Scientist: An isoleucine, the next-to-last residue of the target, sits at a binding site it shares with several leucines. The target is a putative RNA polymerase sigma factor from Bacteroidota, or possibly one domain of it.

The target sequence is: MSNDFYITSILPHSGIIIKICRAYTDSEEDFEDFYQEACLQIWKSRSSFQEKSKWSTWVYRITLNVCLTLTKKNKRKHLNSDHFLEPSEGNKAFENEHLNLLYDAIKRLSEVDRAIILLHLEENPYKEIAAIIGTRANNIAVRINRIKKQLKVLLDGKIN

The starting minibinder, of 64 residues, is: MSEEQYRELLEFIADAYKMNEEELERTIAELKEKLRRNAEGKLNLTPDEVEVLEIQVAIARILL

This is the structural model for those sequences.
């Protein structure tokens, strides 16, 4: 991947790419793998971009697809690790190694609602979110309100 | 992020639950201004401090 393409076409969107990758991963190792793969796929698909949508919309779609694909791969790799459901040591009782208070709540949402709220928190207009998800803007507004109510319940559980 | 920062976020959430809409909007604006000034090089926030502020903005927007 050329350095010029990364700087001009990917890096301006790195904030949302990072946040999406955080919402679909549970370790720094997986995060770095997801981020690198998203950047690679954005670069590989650049000649397929036909300017029928904003470049940012294209970036978001590819990043979501990469995260969904890699999440499925990681689930398959862990099918033989039922004993990993009982890690006994190496984790302190007080906190996560990585701050996940908000992302833990977001991860309990459906994969589609997770994407919707992440895009909303990046202050994308409802119409842009609808275009990325493939639905109507009215549906996005209703779903965002529902997601916020769900997150309020989950966040309240953290402080009680 | 540190244990201290995690507890700061829990305290922020508890405080934000007590805020009305106007107070939440004001809090969001103040946090975003701090982030903006840091991005302009006017503050010396660490990456961890920036992350905490960004999470606080997100939480406040969820509660709004």
């Amino acid at each position: 991947m050329s350095n010029d393409f990364y700087i001009t076409s990917i890096l301006p969107h790195s904030g949302i790419i990072i946040k999406i990758c955080r919402a679909y991963t549970d370790s720094e190792e997986d995060f770095e793998d997801f981020y690198q793969e998203a950047c690679l796929q954005i670069w590989k698909s650049r000649s397929s971009f036909q300017e029928k949508s904003k470049w940012s919309t294209w970036v978001y779609r590819i990043t979501l697809n990469v995260c969904l694909t890699l999440t499925k791969k990681n689930k398959r790799k862990h099918l033989n690790s039922d004993h990993f459901l009982e890690p006994s040591e190496g984790n302190k009782a007080f906190e996560n190694e990585h701050l996940n208070l908000l992302y833990d709540a977001i991860k309990r949402l459906s994969e589609v609602d997770r994407a919707i709220i992440l895009l909303h928190l990046e202050e994308n207009p409802y119409k842009e979110i609808a275009a990325i998800i493939g639905t109507r803007a009215n549906n996005i507004a209703v779903r965002i309100n529902r997601i916020k109510k769900q997150l309020k319940v989950l966040l309240d559980g953290k402080i009680n | 992020m540190s244990e201290e920062q995690y507890r700061e976020l829990l305290e922020f959430i508890a405080d934000a639950y007590k805020m009305n809409e106007e107070e939440l909007e004001r809090t969001i604006a103040e946090l975003k201004e701090k982030l903006r000034r840091n991005a302009e090089g006017k503050l010396n926030l660490t990456p961890d401090e920036v992350e905490v502020l960004e999470i606080q903005v997100a939480i406040a927007r969820i509660l709004l």

Colleague: All the structures and binding effects here come from computation, not measurement. Each round makes changes to the binder that is best so far, the incumbent, and is judged against it.

Scientist: Y17, in the binder's first helix, touches target D156 and I159 and hydrogen-bonds to the backbone of K152 and D156. Is Y17F predicted to be tolerated without loss of affinity?

Colleague: Yes, and predicted affinity even improves greatly. F17 rests against target K152, L155, D156 and I159, and binder I13 gains L155. Removing the hydroxyl probably lets the ring settle into this largely nonpolar patch, outweighing the lost hydrogen bonds. This becomes the incumbent.

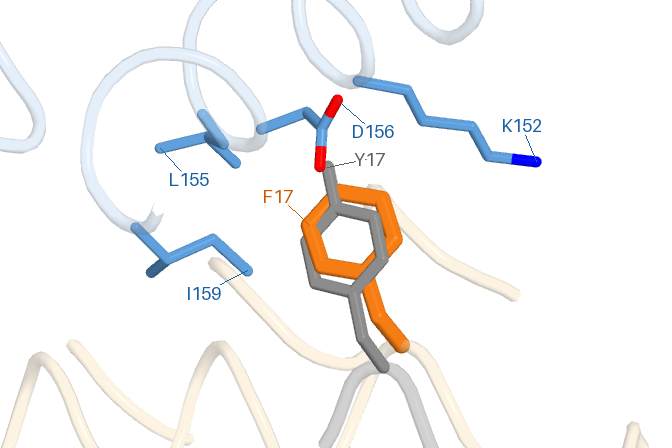
Y17F beside target K152, L155, D156 and I159, with the old side chain gray, the new one orange and target residues blue. The close-ups each come from a single predicted structure, whose polar contacts are dashed; the text follows the consensus of the predictions, so the two can differ.

Scientist: Binder L10 lies against target L101 and K158, and L63, in the third helix, against K152. Are L10K and L63M together expected to increase affinity?

Colleague: No, a large decrease is expected. The variant has no reliable placement on the target, so there are no contacts to interpret and neither change can be singled out. Both are dropped.

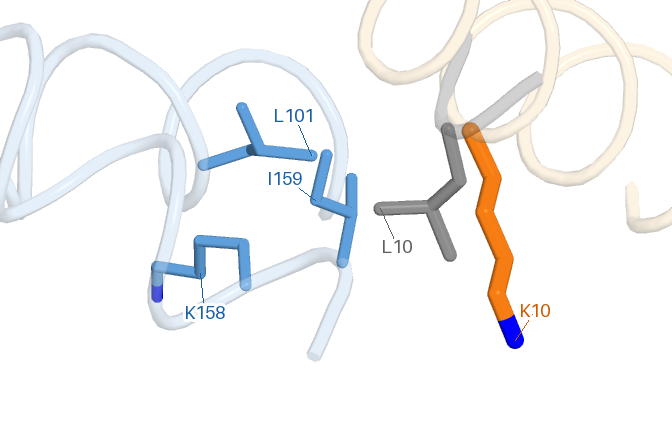
L10K overlaid on the incumbent's pose, near target L101, K158 and I159.

Scientist: L10K comes again, now with E3V and R61K. Binder E3 has no lasting contact, and R61 hydrogen-bonds to the backbone of target H120. Is this variant predicted to strengthen or weaken binding?

Colleague: It is predicted to strengthen it, and all three changes are kept. K61 bonds to the backbone of target L121, leans on L121 and E123, and forms a salt bridge with E123, a plausible source of the gain. V3 stays clear of the target, while binder I59 gains L102. K10 touches target L101 and I159, presumably through its hydrocarbon stem. Since lysine is acceptable there, suspicion for the previous round shifts toward L63M.

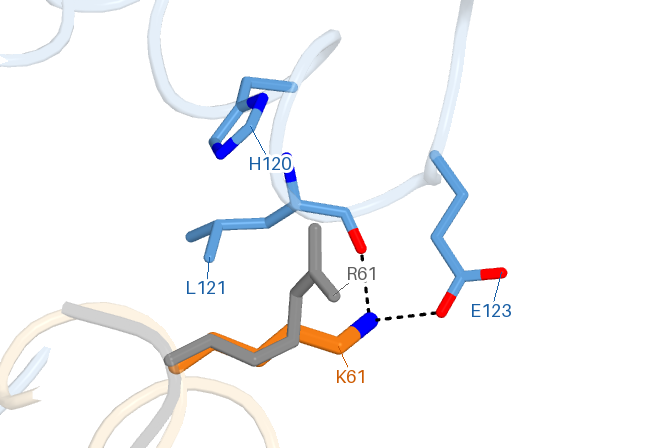
R61K with target H120, L121 and E123.

Scientist: Binder E51, in the third helix, only grazes target N100. Does E51Q weaken or strengthen the modelled grip?

Colleague: Neither, the modelled grip is essentially unchanged. Q51 grazes N100 too, so the charge seems to matter little. The incumbent stays.

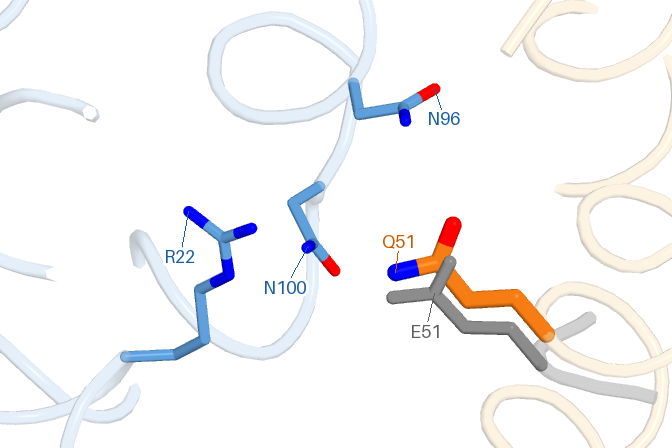
E51Q with target R22, N96 and N100.

Scientist: S2, in the binder's opening loop, makes no consistent contact. Is S2H tolerated in the predictions?

Colleague: Yes, with predicted affinity about the same. H2 merely brushes target E97, probably too lightly to help, and is not kept.

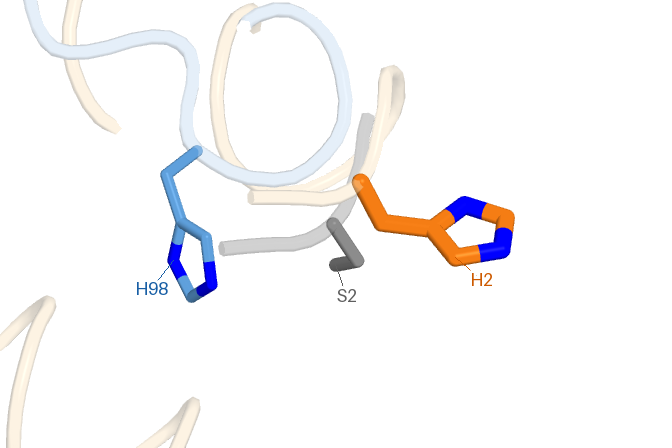
S2H near target H98.

Scientist: Binder L9 skims target L101, A58 sits against L121, and K61 holds L121 and E123. Should we expect higher affinity from L9K, A58G and K61Y?

Colleague: No, a large decrease is expected, and all three are dropped. Y61 still touches both target residues and hydrogen-bonds to E123, but the salt bridge and backbone bond are gone. G58 hardly reaches target L102 and L121, K9 skims H98 and L101, and binder K10 loses I159. Losing the charge pair and putting flexible glycine in a helix could both contribute.

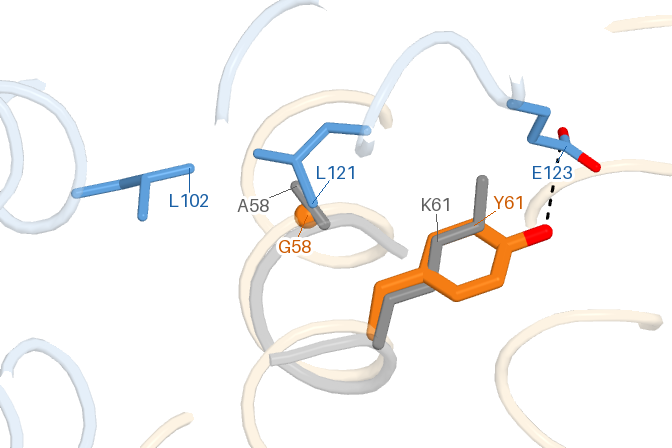
K61Y and A58G with target L102, L121 and E123.

Scientist: Binder E54 forms a salt bridge with target K19, and I59 touches L102. Are E54K and I59W predicted to strengthen or weaken binding?

Colleague: They are predicted to weaken it greatly. K54 has no stable partner. W59 reaches target H98, L102, L155 and I159 and bonds to the H98 backbone, but the binder shifts. Despite fresh contacts elsewhere, its Y6 and K10 lose target L101, and K10 also loses I159. The bulky ring may displace the binder, and K54 may repel target K19. Neither is kept.

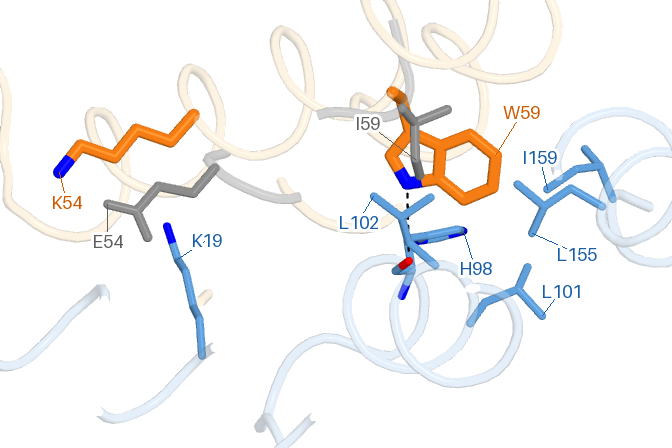
I59W and E54K with target K19, H98, L101, L102, L155 and I159.

Scientist: Binder Y6 touches target L99 and L101, F17 covers the patch around L155, and K32, in the second helix, pairs with E123. What do Y6W, F17R and K32R do to the modelled grip?

Colleague: They weaken it sharply in the model, so the incumbent stands. R32 keeps its salt bridge, W6 retains only target L101, and R17 trades the ring's packing for a salt bridge with D156. Binder K10, I13 and I59 also lose contacts. Uncovering the nonpolar patch is a likely cost, though F17R is not isolated.

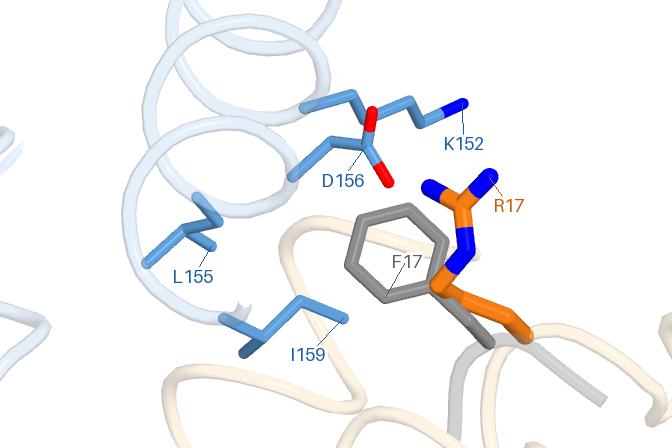
F17R with target K152, L155, D156 and I159.

Scientist: Binder I62 nestles against target L121 and L151, and E54 pairs with K19. Are E54Q and I62K tolerated without a predicted loss?

Colleague: No, predicted affinity falls steeply, and no dependable bound arrangement emerges. A charge between two leucines would be costly, but this round cannot separate that from the change at 54. Both are discarded.

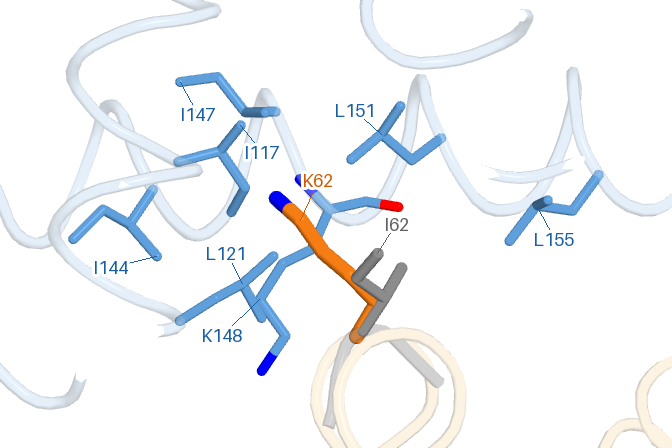
I62K overlaid on the incumbent's pose, among target I117, L121, I144, I147, K148, L151 and L155.

Scientist: Binder S2 has no regular partner, and K10 spans target L101 and I159. Are S2R and K10N expected to increase affinity?

Colleague: No, a decrease is expected, and neither is kept. R2 finds no partner, and N10 scarcely reaches L101 and I159. Binder I13 loses target L155, and I59 loses L102. Asparagine may be too short and polar to replace lysine's stem.

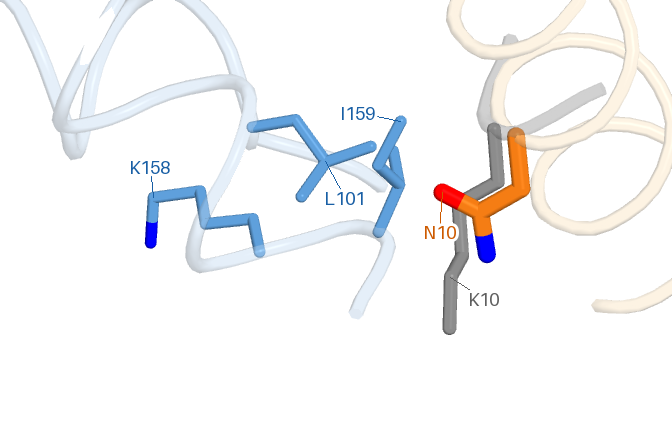
K10N with target L101, K158 and I159.

Scientist: Back at binder E51, with its faint contact to target N100, is E51L predicted to strengthen or weaken binding?

Colleague: Neither, predicted binding stays about the same. L51 makes no lasting contact, so its nonpolar side chain apparently finds nothing to cover. The incumbent remains.

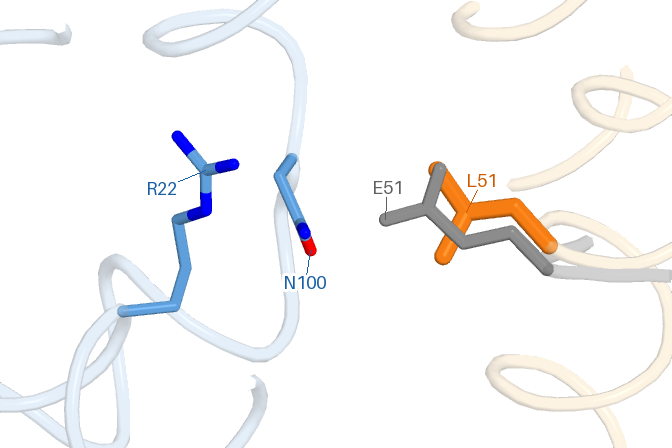
E51L with target R22 and N100.

Scientist: Next come E51V at that same spot and A58S, where the binder's alanine meets target L121. Does the modelled grip loosen or tighten?

Colleague: It is essentially unchanged in the model, and neither is adopted. V51 stays off the target and S58 still meets L121, although binder K10 loses L101 and I59 loses L102. Serine is probably small enough to stand in for alanine.

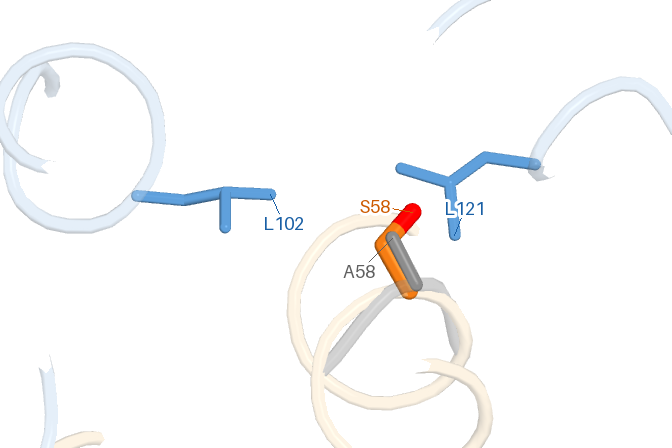
A58S with target L102 and L121.

Scientist: Binder I13 touches target L101, L155 and I159, and I55 touches N100 and L102. Are I13V and I55S tolerated without loss of predicted affinity?

Colleague: Yes, and predicted affinity even improves, making this the incumbent. V13 keeps only target I159, but S55 hydrogen-bonds to N100, as binder E51 now does, and binder L9 settles against L101. Smaller side chains may allow a closer fit, with serine suiting the polar loop residue N100. The credit belongs to the pair.

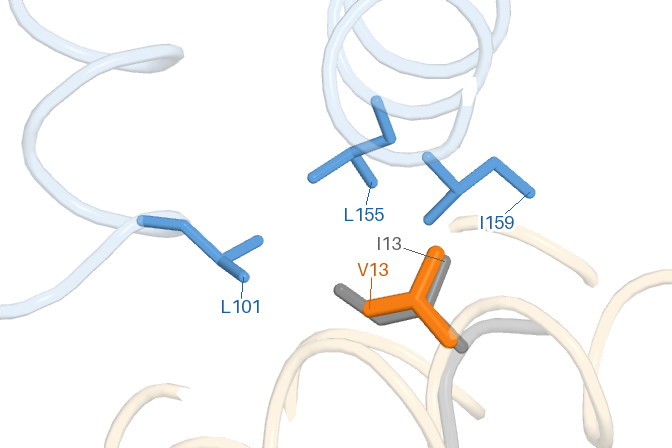
I13V with target L101, L155 and I159.

Scientist: Binder L9 now rests on target L101, while A14 just brushes I159. Is an increase in affinity expected from L9I and A14L?

Colleague: No, a decrease is expected. L14 gains a firmer contact with target I159, but I9 loses L101. The hydrogen bonds from binder E51 to target H98 and N100, and from S55 to N100, also vanish. Reshaping the first helix's surface may unsettle the fit along that loop. Both are dropped.

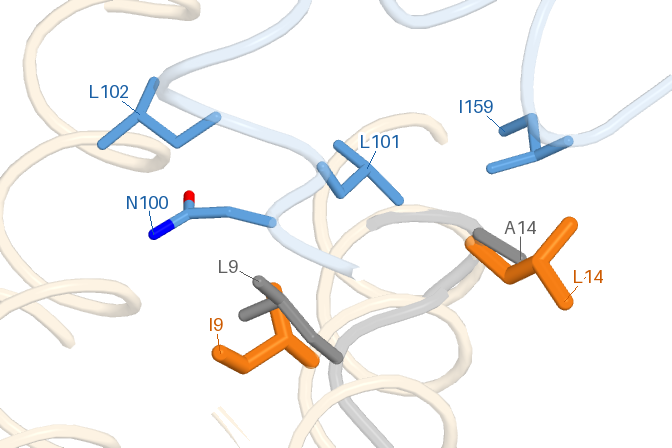
L9I and A14L with target N100, L101, L102 and I159.

Scientist: I62Q alone replaces the binder isoleucine lying against target L121 and L151. Is it predicted to strengthen or weaken binding?

Colleague: It is predicted to weaken it greatly, with no credible docking, and is dropped. Even an uncharged polar group fares badly here, which, alongside the I62K round, suggests this pocket needs a hydrophobic occupant.

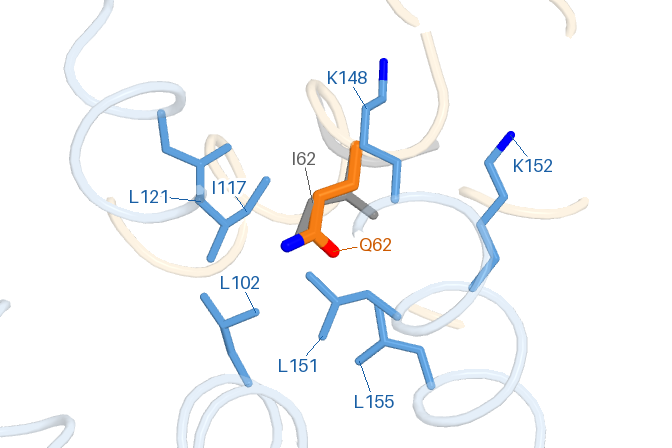
I62Q overlaid on the incumbent's pose, among target L102, I117, L121, K148, L151, K152 and L155.

Scientist: Binder K10 lies across target L101 and I159. Does K10W weaken or strengthen the modelled grip?

Colleague: It weakens the modelled grip greatly, so lysine stays. W10 keeps both contacts and adds target H98 and K158, so the contacts do not explain the loss. The rigid ring may simply fit less well than a flexible chain.

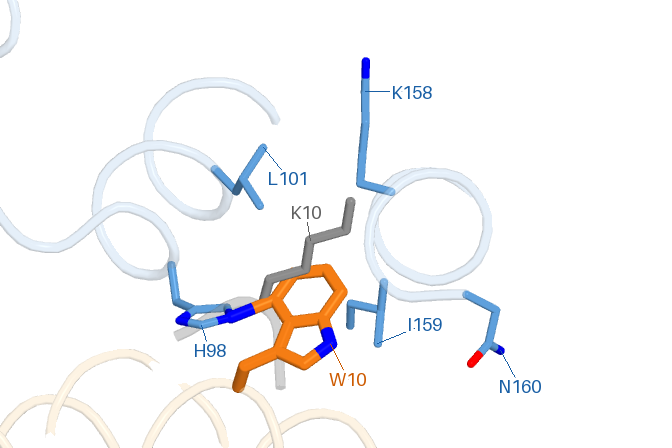
K10W with target H98, L101, K158, I159 and N160.

Scientist: E54Q by itself removes the charge that pairs with target K19. Is that predicted to be tolerated?

Colleague: Yes, with predicted affinity about unchanged, though it is not adopted. Q54 only skims target K19, and binder E51 comes to rest against H98. The salt bridge looks dispensable, which points to I62K as the trouble in their shared round.

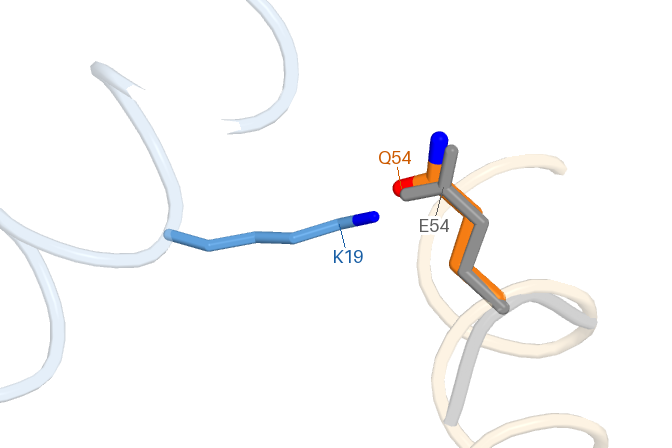
E54Q with target K19.

Scientist: Which design is best overall?

Colleague: The one carrying E3V, L10K, I13V, Y17F, I55S and R61K. It is predicted to bind far better than the start, with a confidently modelled interface.

Its sequence is: MSVEQYRELKEFVADAFKMNEEELERTIAELKEKLRRNAEGKLNLTPDEVEVLESQVAIAKILL

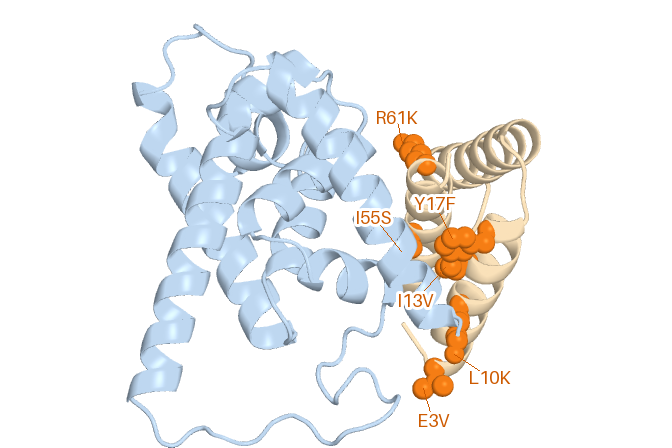
The whole final complex, with the target pale blue, the binder pale orange and side chains that differ from the start as orange spheres.

Scientist: So what does this target want from a binder?

Colleague: The predictions favor two hydrophobic anchors: phenylalanine at binder position 17, against target L155 and I159, and isoleucine at 62, against L121 and L151. Around target L101 they favor keeping binder Y6 and L9, with a long, slender side chain such as lysine at 10. Lysine at 61 suits target E123, a small alanine or serine at 58 suits L121, and valine at 13 paired with serine at 55 suits I159 and N100. Binder I59 and L63 are best left alone, though they change only in combinations. Positions 2 and 51 look permissive, and 54 can give up its negative charge.

The predictions argue against polar residues at 62 and tryptophan at 10. Less certainly, they disfavor tryptophan at 59, arginine at 17, asparagine at 10 and glycine at 58.